The surface this binder covers, on a HeH/LEM domain-containing protein from Alcaligenaceae, combines an aromatic patch, an exposed strand and a rim of charged side chains. The 92-residue minibinder lays its own strands and loops across it.

Target sequence: MTQKTKLPVWYLPGPFYRYEQDVKAEAAKAGVRIIDANATESRDGAAKEVPKVTLKPEYRPKGKAEAAKADGGGDQPPSHGLTVEQLKEALAAKGVTIPEGVTLKADLAALLDAPAD

Starting binder: SYYNMSKSSMKEFLEILANEFVKNGALAQVKEDKYGDLVLVVVREGKTFFIEVMVDPGGYVYINVYLGKRSKVFDYDEKNIVYKIVEKVLSQ

Predicted complex (target, then binder):
Amino acid sequence: MTQKTKLPVWYLPGPFYRYEQDVKAEAAKAGVRIIDANATESRDGAAKEVPKVTLKPEYRPKGKAEAAKADGGGDQPPSHGLTVEQLKEALAAKGVTIPEGVTLKADLAALLDAPAD
Amino acid sequence: SYYNMSKSSMKEFLEILANEFVKNGALAQVKEDKYGDLVLVVVREGKTFFIEVMVDPGGYVYINVYLGKRSKVFDYDEKNIVYKIVEKVLSQ
């Protein structure tokens, strides 16, 4: 059985590695596929039931942990509100090597928000 | 379609992608967090992309490619899947 357009879809803000493991477990139990809310290939027939989702602690906004429980779209990434200098310092503290040519604030933020290693 | 894709197989696929990106002049690293979740991070011309492997309840494997504000989904079974993903990212 193919799942292309036949399975119901939960649209949640990706990337999904940022969520606690329960989001994938709930999707499997519900028989749905999870797709990024900003996917260019969004499809008709999206499931209307979207579970309450929890971001992993390192991806929750600092100082606003209670707000992070609402919807998956309300959380702020670790890079939120940081300057370029702060982003570089945070990356160094995590042991993340900044690749050559990565100088933009948005790109440094994305590195900080990616998993360590 | 009933592909039992283990974490090691997901990592292998992401490493194949990473090698192709490097051959094309991008920086690419497969990263694993402390929870065991995998993502491929690609950097090219000051832009950062994310790629993750998903398995749906039917066992079908699909690939999420994050291009910034938008993303695109690819089926793992697509012909020339590695080159399609690399081409999509490099055209951004």

Every structure here is computed, and every effect on binding is predicted from those structures rather than measured. Each step changes the template, meaning the best design so far. Changed residues are always the binder's, and the partners they touch are the target's.

What happens with Asp33Glu and Asp37Ser? Both aspartates form salt bridges with target Lys56, and Asp37 also pairs with Lys24. Predicted affinity falls sharply, and the binder finds no reliable placement. Losing Asp37's charge may be responsible, though the longer side chain at 33 could contribute.

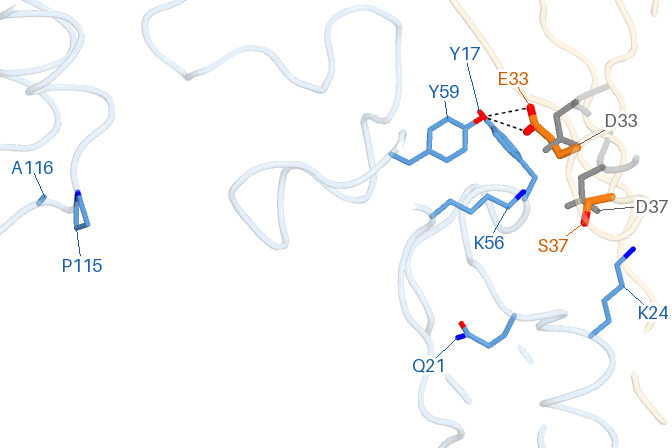
Asp33Glu and Asp37Ser, old side chains in gray and new in orange, with target residues including Lys24 and Lys56 in blue. The close-ups each come from a single predicted structure, whose polar contacts are dashed; a bond that most other predictions lack is treated as absent in the text.

How do Asp56Trp and Lys72Gln fare? Asp56 pairs with target Arg33, and Lys72 with Glu41. The modelled interaction gets weaker. Tryptophan rests against Val32 and Arg33, while glutamine has no lasting partner, so the new packing seems a poor trade for the salt bridges.

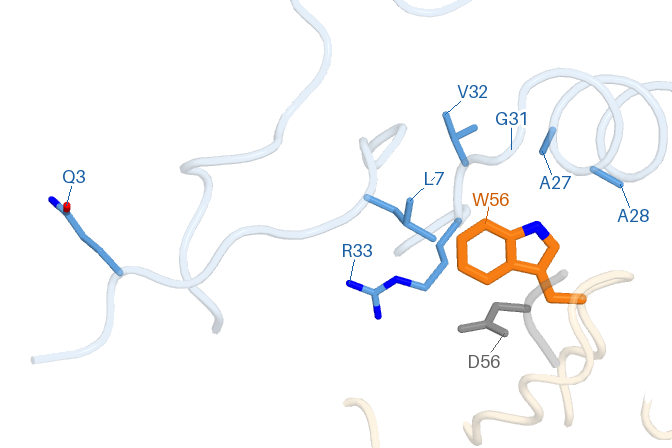
Asp56Trp with target Leu7, Val32 and Arg33.

What about Lys31Glu with Asp56Asn? Lys31 grazes target Pro115 and Asp117, while Asp56 holds Arg33. This design comes out far behind in the prediction, with no dependable pose. Asparagine keeps aspartate's shape without its charge, and glutamate may repel Asp117; either could matter.

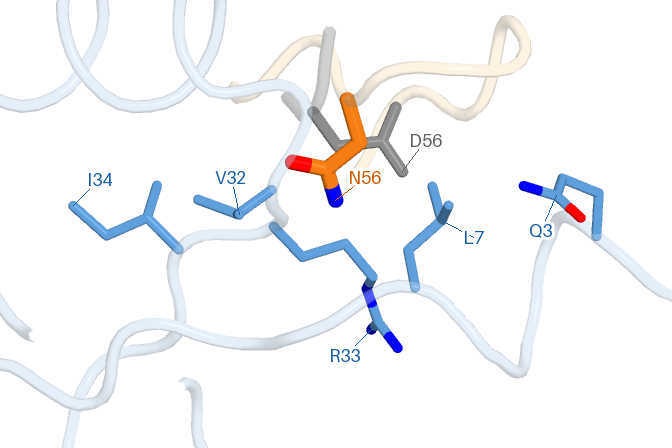
Asp56Asn with target Leu7, Arg33 and Ile34.

How does the interface take Asp56Ser and Pro57Gln? Next to Asp56's salt bridge, Pro57 sits against target Ala28, Gly31 and Val32. The changes are predicted to be severely damaging, leaving the binding geometry uncertain. Removing both a charge pair and a loop-stiffening proline plausibly loosens this edge.

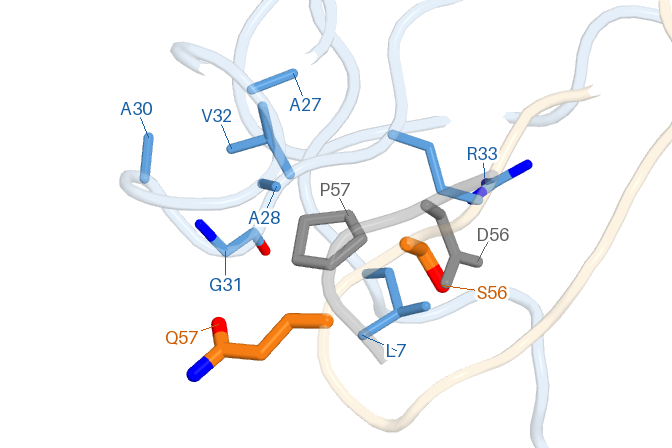
Asp56Ser and Pro57Gln with target Ala28, Gly31, Val32 and Arg33.

What do Asp33Ala and Tyr60Asp do? Asp33 pairs with target Lys56 and touches Pro115, while Tyr60 skims Gln3, Lys4 and Arg33. Predicted affinity rises, and this becomes the template. Ala33 nestles against Tyr17 and Pro115, Asp60 stays peripheral, and binder Tyr35 moves to target Glu20 and Asp22. A small nonpolar group may suit the rings around position 33 better than an acid.

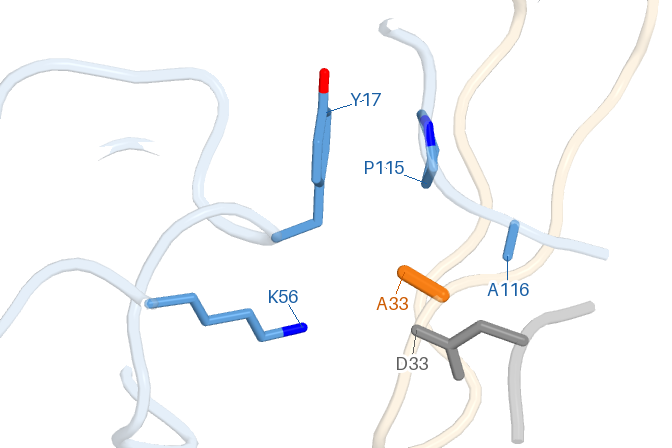
Asp33Ala with target Tyr17, Lys56 and Pro115.

What if Ser8Glu accompanies Ala33Asp? Ser8 has no regular partner, and Ala33 touches target Tyr17 and Pro115. The pair underperforms in silico. Asp33 regains Lys56, but the binder shifts and its Lys31 loses a salt bridge to Asp117. That hints at a preference for alanine, although Glu8 could share the blame.

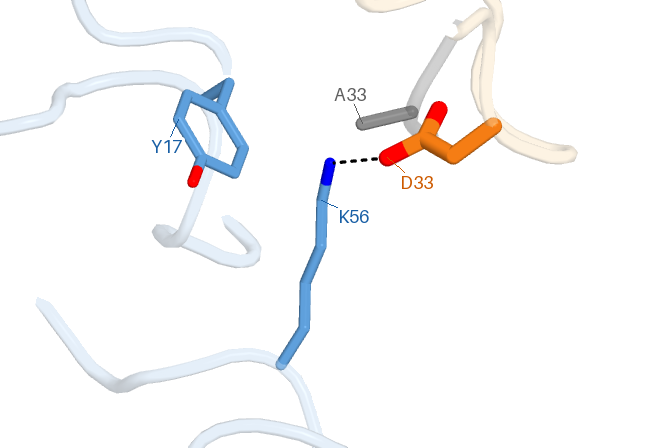
Ala33Asp with target Tyr17 and Lys56, the old binder overlaid on the new pose.

Where do Ser9Glu and Asn80Asp lead? Neither original residue consistently touches the target. Predicted affinity falls. The new acids find no steady partners either, and although binder Lys31 again loses target Asp117, the contacts offer no direct explanation.

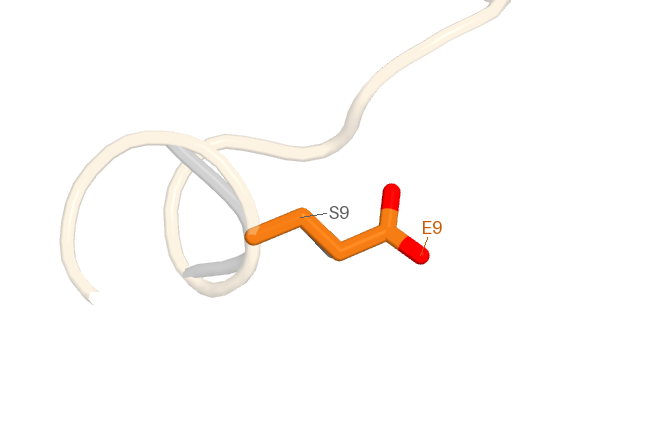
Ser9Glu, the old binder overlaid on the new pose, with no target residue close enough to draw.

What comes of Phe50Pro and Gly58Ser? Phe50 lies against target Pro15 and Tyr17, and Gly58 brushes Leu7. The modelled interaction gets stronger, and both changes are kept. Pro50 retains Pro15 and Ser58 still only brushes Leu7, but binder Val22 now reaches target Thr97, and binder Leu27 reaches Ile98 and Leu108. Proline is unusual in a strand, yet shedding bulk here may let the sheet settle closer.

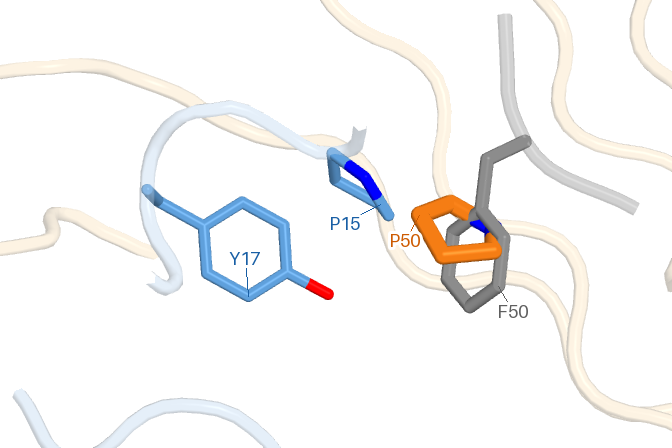
Phe50Pro with target Pro15 and Tyr17.

How about Asn64Leu and Val73Ile? Asn64 hardly reaches target Phe16, and Val73 only skims Ala39 and Glu41. The design comes out ahead in the prediction and becomes the template. Leu64 now presses on Phe16 and Ile73 on Ala39, suggesting that added hydrocarbon fills loose spots.

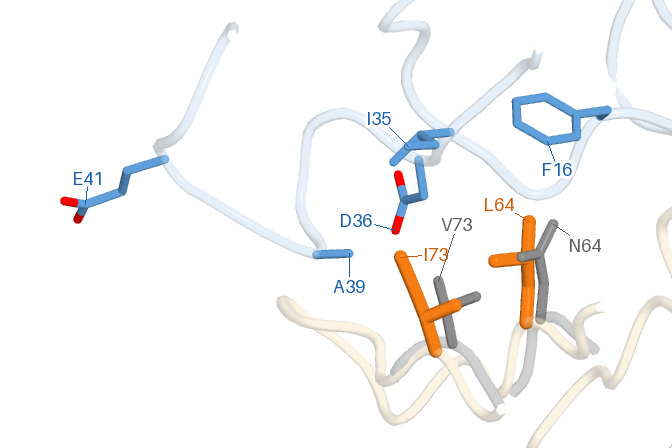
Asn64Leu and Val73Ile with target Phe16, Ile35 and Ala39.

What follows from Ala33Asp with Tyr35Glu? Ala33 now lightly touches target Tyr17 and Asp117, while Tyr35 hydrogen-bonds to Glu20's backbone and lies along Gln21 and Asp22. The combination is predicted to be damaging. Asp33 merely grazes Ala116, and Glu35 keeps only Asp22, probably an uncomfortable neighbor for another acid.

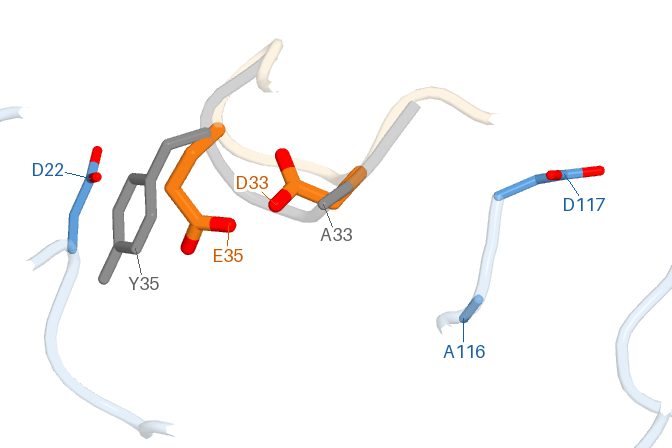
Ala33Asp and Tyr35Glu with target Asp22, Ala116 and Asp117, the old binder overlaid on the new pose.

And Tyr35His with Glu52Gln? Tyr35 lines the target's Glu20 loop, while Glu52 hydrogen-bonds to the backbone of Phe16 and Tyr17 and pairs with Lys24. Predicted affinity drops steeply. His35 still engages Glu20 and Gln21, but Gln52 retains only the bond to Phe16, making the lost carboxylate the likelier cause.

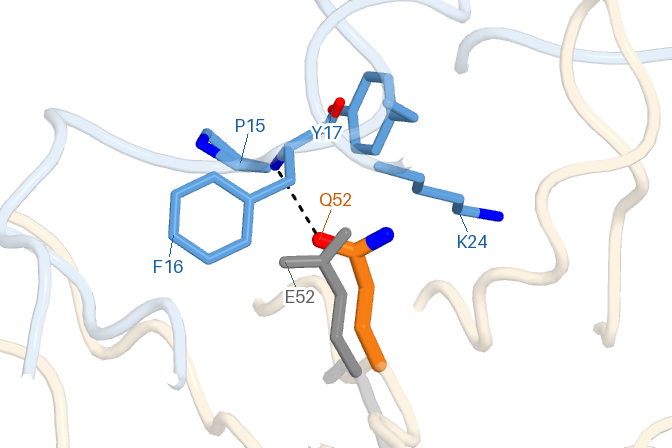
Glu52Gln with target Pro15, Phe16, Tyr17 and Lys24.

What is the effect of Arg44Tyr and Lys69Gln? The originals just reach target Asp107 and Asn38, respectively. The variant comes out behind in the prediction. Tyr44 has no stable contact, Gln69 remains marginal, and packing against target Val96, Thr97 and Leu108 disappears. Positive charge near Asp107 may help position this side.

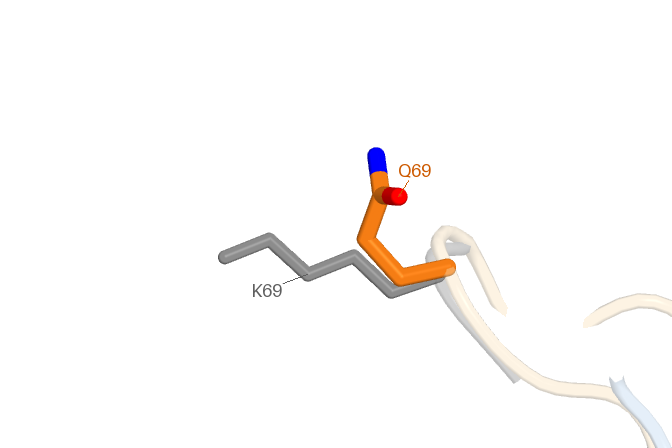
Lys69Gln, the old binder overlaid on the new pose, with no target residue in drawing range.

How do Gln29Val and Lys47His compare with the template? Gln29 rests on target Val96 and Leu111, and Lys47 grazes Asp107. The changes underperform badly in silico. Both new residues keep the same partners, so the contacts leave this large loss unexplained.

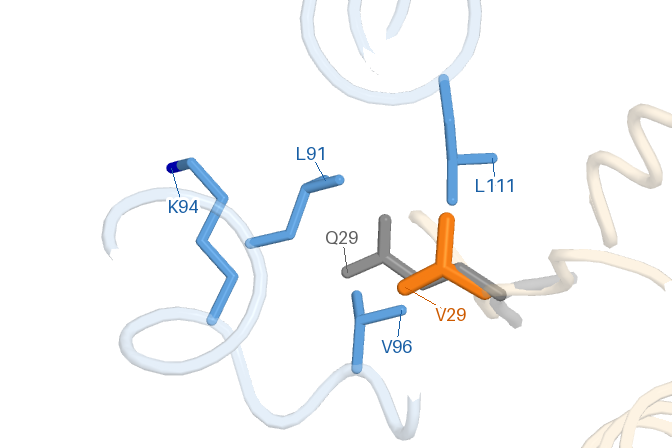
Gln29Val with target Leu91, Lys94, Val96 and Leu111.

What happens when Leu27Trp joins Glu32Ile? Leu27 fits among target Ile98, Thr103, Asp107 and Leu108, and Glu32 shares a backbone hydrogen bond with Asp117. The modelled interaction gets much weaker. Trp27 meets Pro99 instead, and Ile32 loses the backbone bond. Tryptophan may be too bulky for leucine's niche.

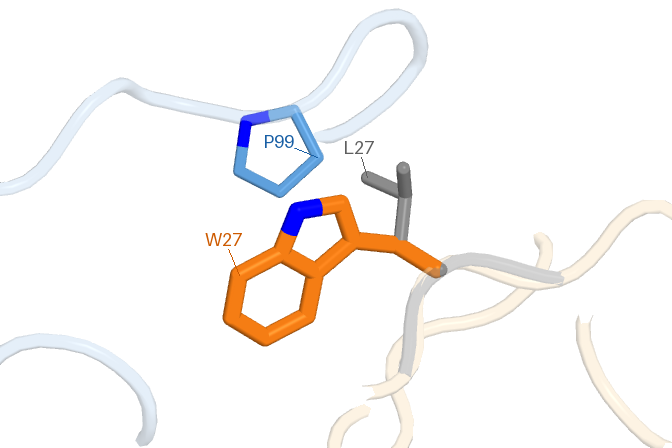
Leu27Trp with target Pro99, the old binder overlaid on the new pose.

What about Val41Glu and Val43Arg? Both valines touch target Leu111, with Val41 also on Ala114 and Val43 on Asp107 and Ala110. This step is predicted to be highly damaging. Glu41 scarcely reaches Tyr17, and Arg43 only skims Asp107 and Ala110. Long, charged side chains likely suit this mostly nonpolar patch poorly.

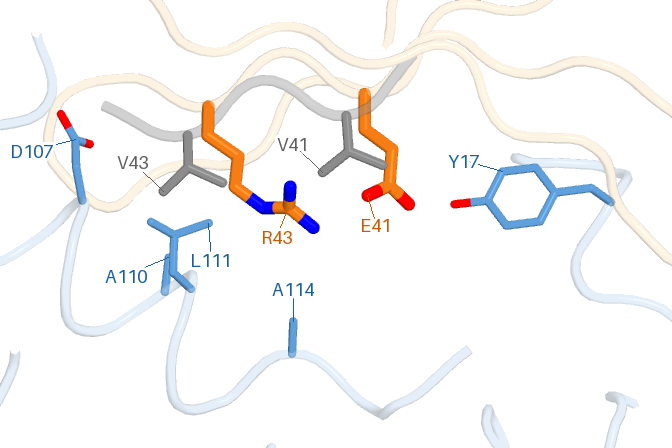
Val41Glu and Val43Arg with target Asp107, Ala110, Leu111 and Ala114.

How do Glu32Asp and Met54Phe play out? Glu32 bonds to target Asp117 through the backbone, and Met54 contacts Phe16, Lys24 and Ile34. Predicted affinity is essentially unchanged, so the template stays. Those contacts all survive, presumably because a backbone bond can tolerate a shorter side chain and phenylalanine supplies similar nonpolar packing.

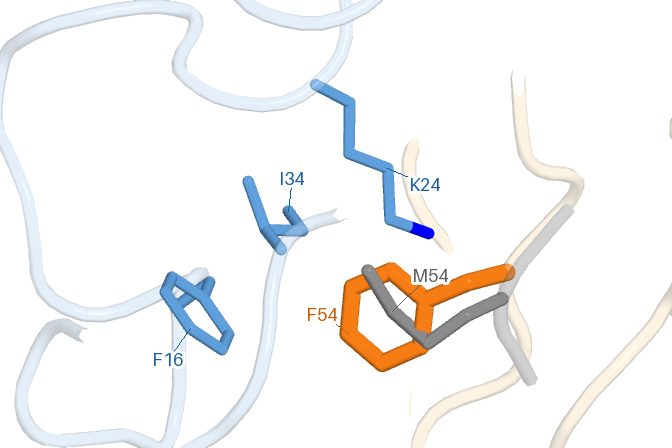
Met54Phe with target Phe16, Lys24 and Ile34.

What does Ala33Asp do alongside Ser71Tyr? Ala33 brushes target Tyr17 and Asp117, and Ser71 hydrogen-bonds to Asp36. The design falls far behind in the prediction, and no trustworthy pose emerges. Tyrosine may crowd serine's site, though its effect cannot be separated from the aspartate's.

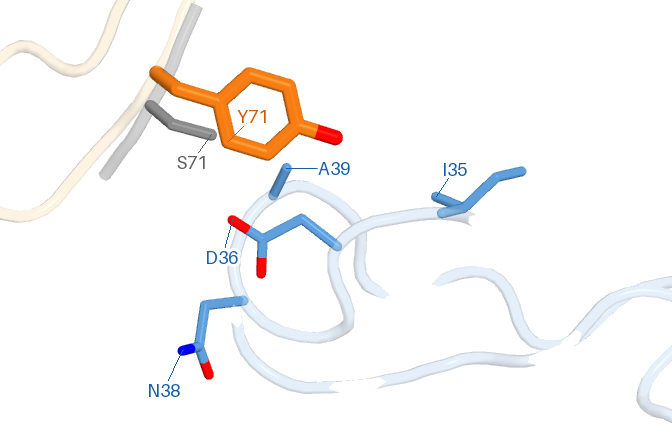
Ser71Tyr with target Ile35, Asp36, Asn38 and Ala39.

Where do Leu27Tyr and Ala33Arg take the design? Leu27 occupies its niche by target Ile98 and Leu108, and Ala33 sits lightly by Tyr17. Predicted affinity falls substantially. Tyr27 moves to Pro99 and Leu111, while Arg33 contacts Tyr17 and Ala116 but approaches the positive Lys56. Aromatic bulk and charge repulsion could both contribute.

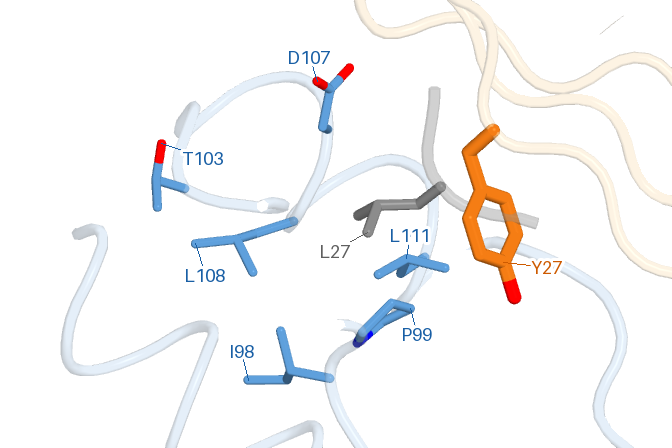
Leu27Tyr with target Ile98, Pro99, Leu108 and Leu111.

The best design overall carries Asp33Ala, Phe50Pro, Gly58Ser, Tyr60Asp, Asn64Leu and Val73Ile. It far outperforms the starting binder in silico, with a confidently modelled interface.

Final binder: SYYNMSKSSMKEFLEILANEFVKNGALAQVKEAKYGDLVLVVVREGKTFPIEVMVDPSGDVYILVYLGKRSKIFDYDEKNIVYKIVEKVLSQ

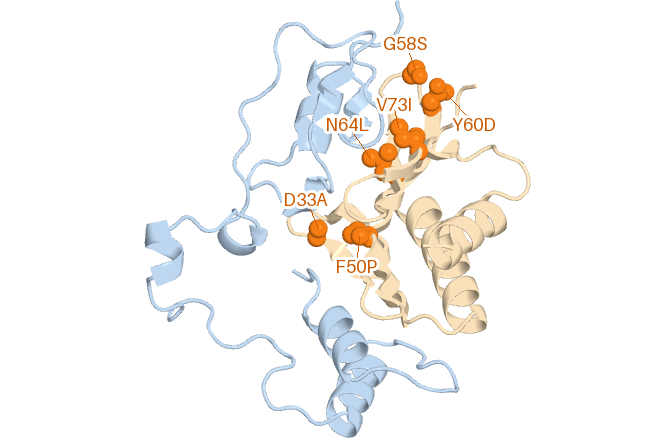
The final complex, with the target pale blue, the binder pale orange and side chains that differ from the start as orange spheres.

So what does this target want? Because the changes came in pairs, individual preferences are inferences. The predictions favor acids at binder positions 52 and 56: Glu52 meets target Lys24 and the backbone of Phe16 and Tyr17, while Asp56 meets Arg33. They also favor nonpolar cover for target Phe16, from leucine at 64 and methionine or phenylalanine at 54, with binder Ile73 against target Ala39.

Along the target helix bearing Leu108 and Leu111, the predictions favor compact aliphatic side chains, namely binder Leu27, Val41 and Val43. Elsewhere on the binder they prefer small residues at 33, 50 and 71, and tyrosine at 35. They argue against neutralizing the acids at 52 and 56, putting aromatic rings at 27 or 71, and placing charges at 33, 41 or 43.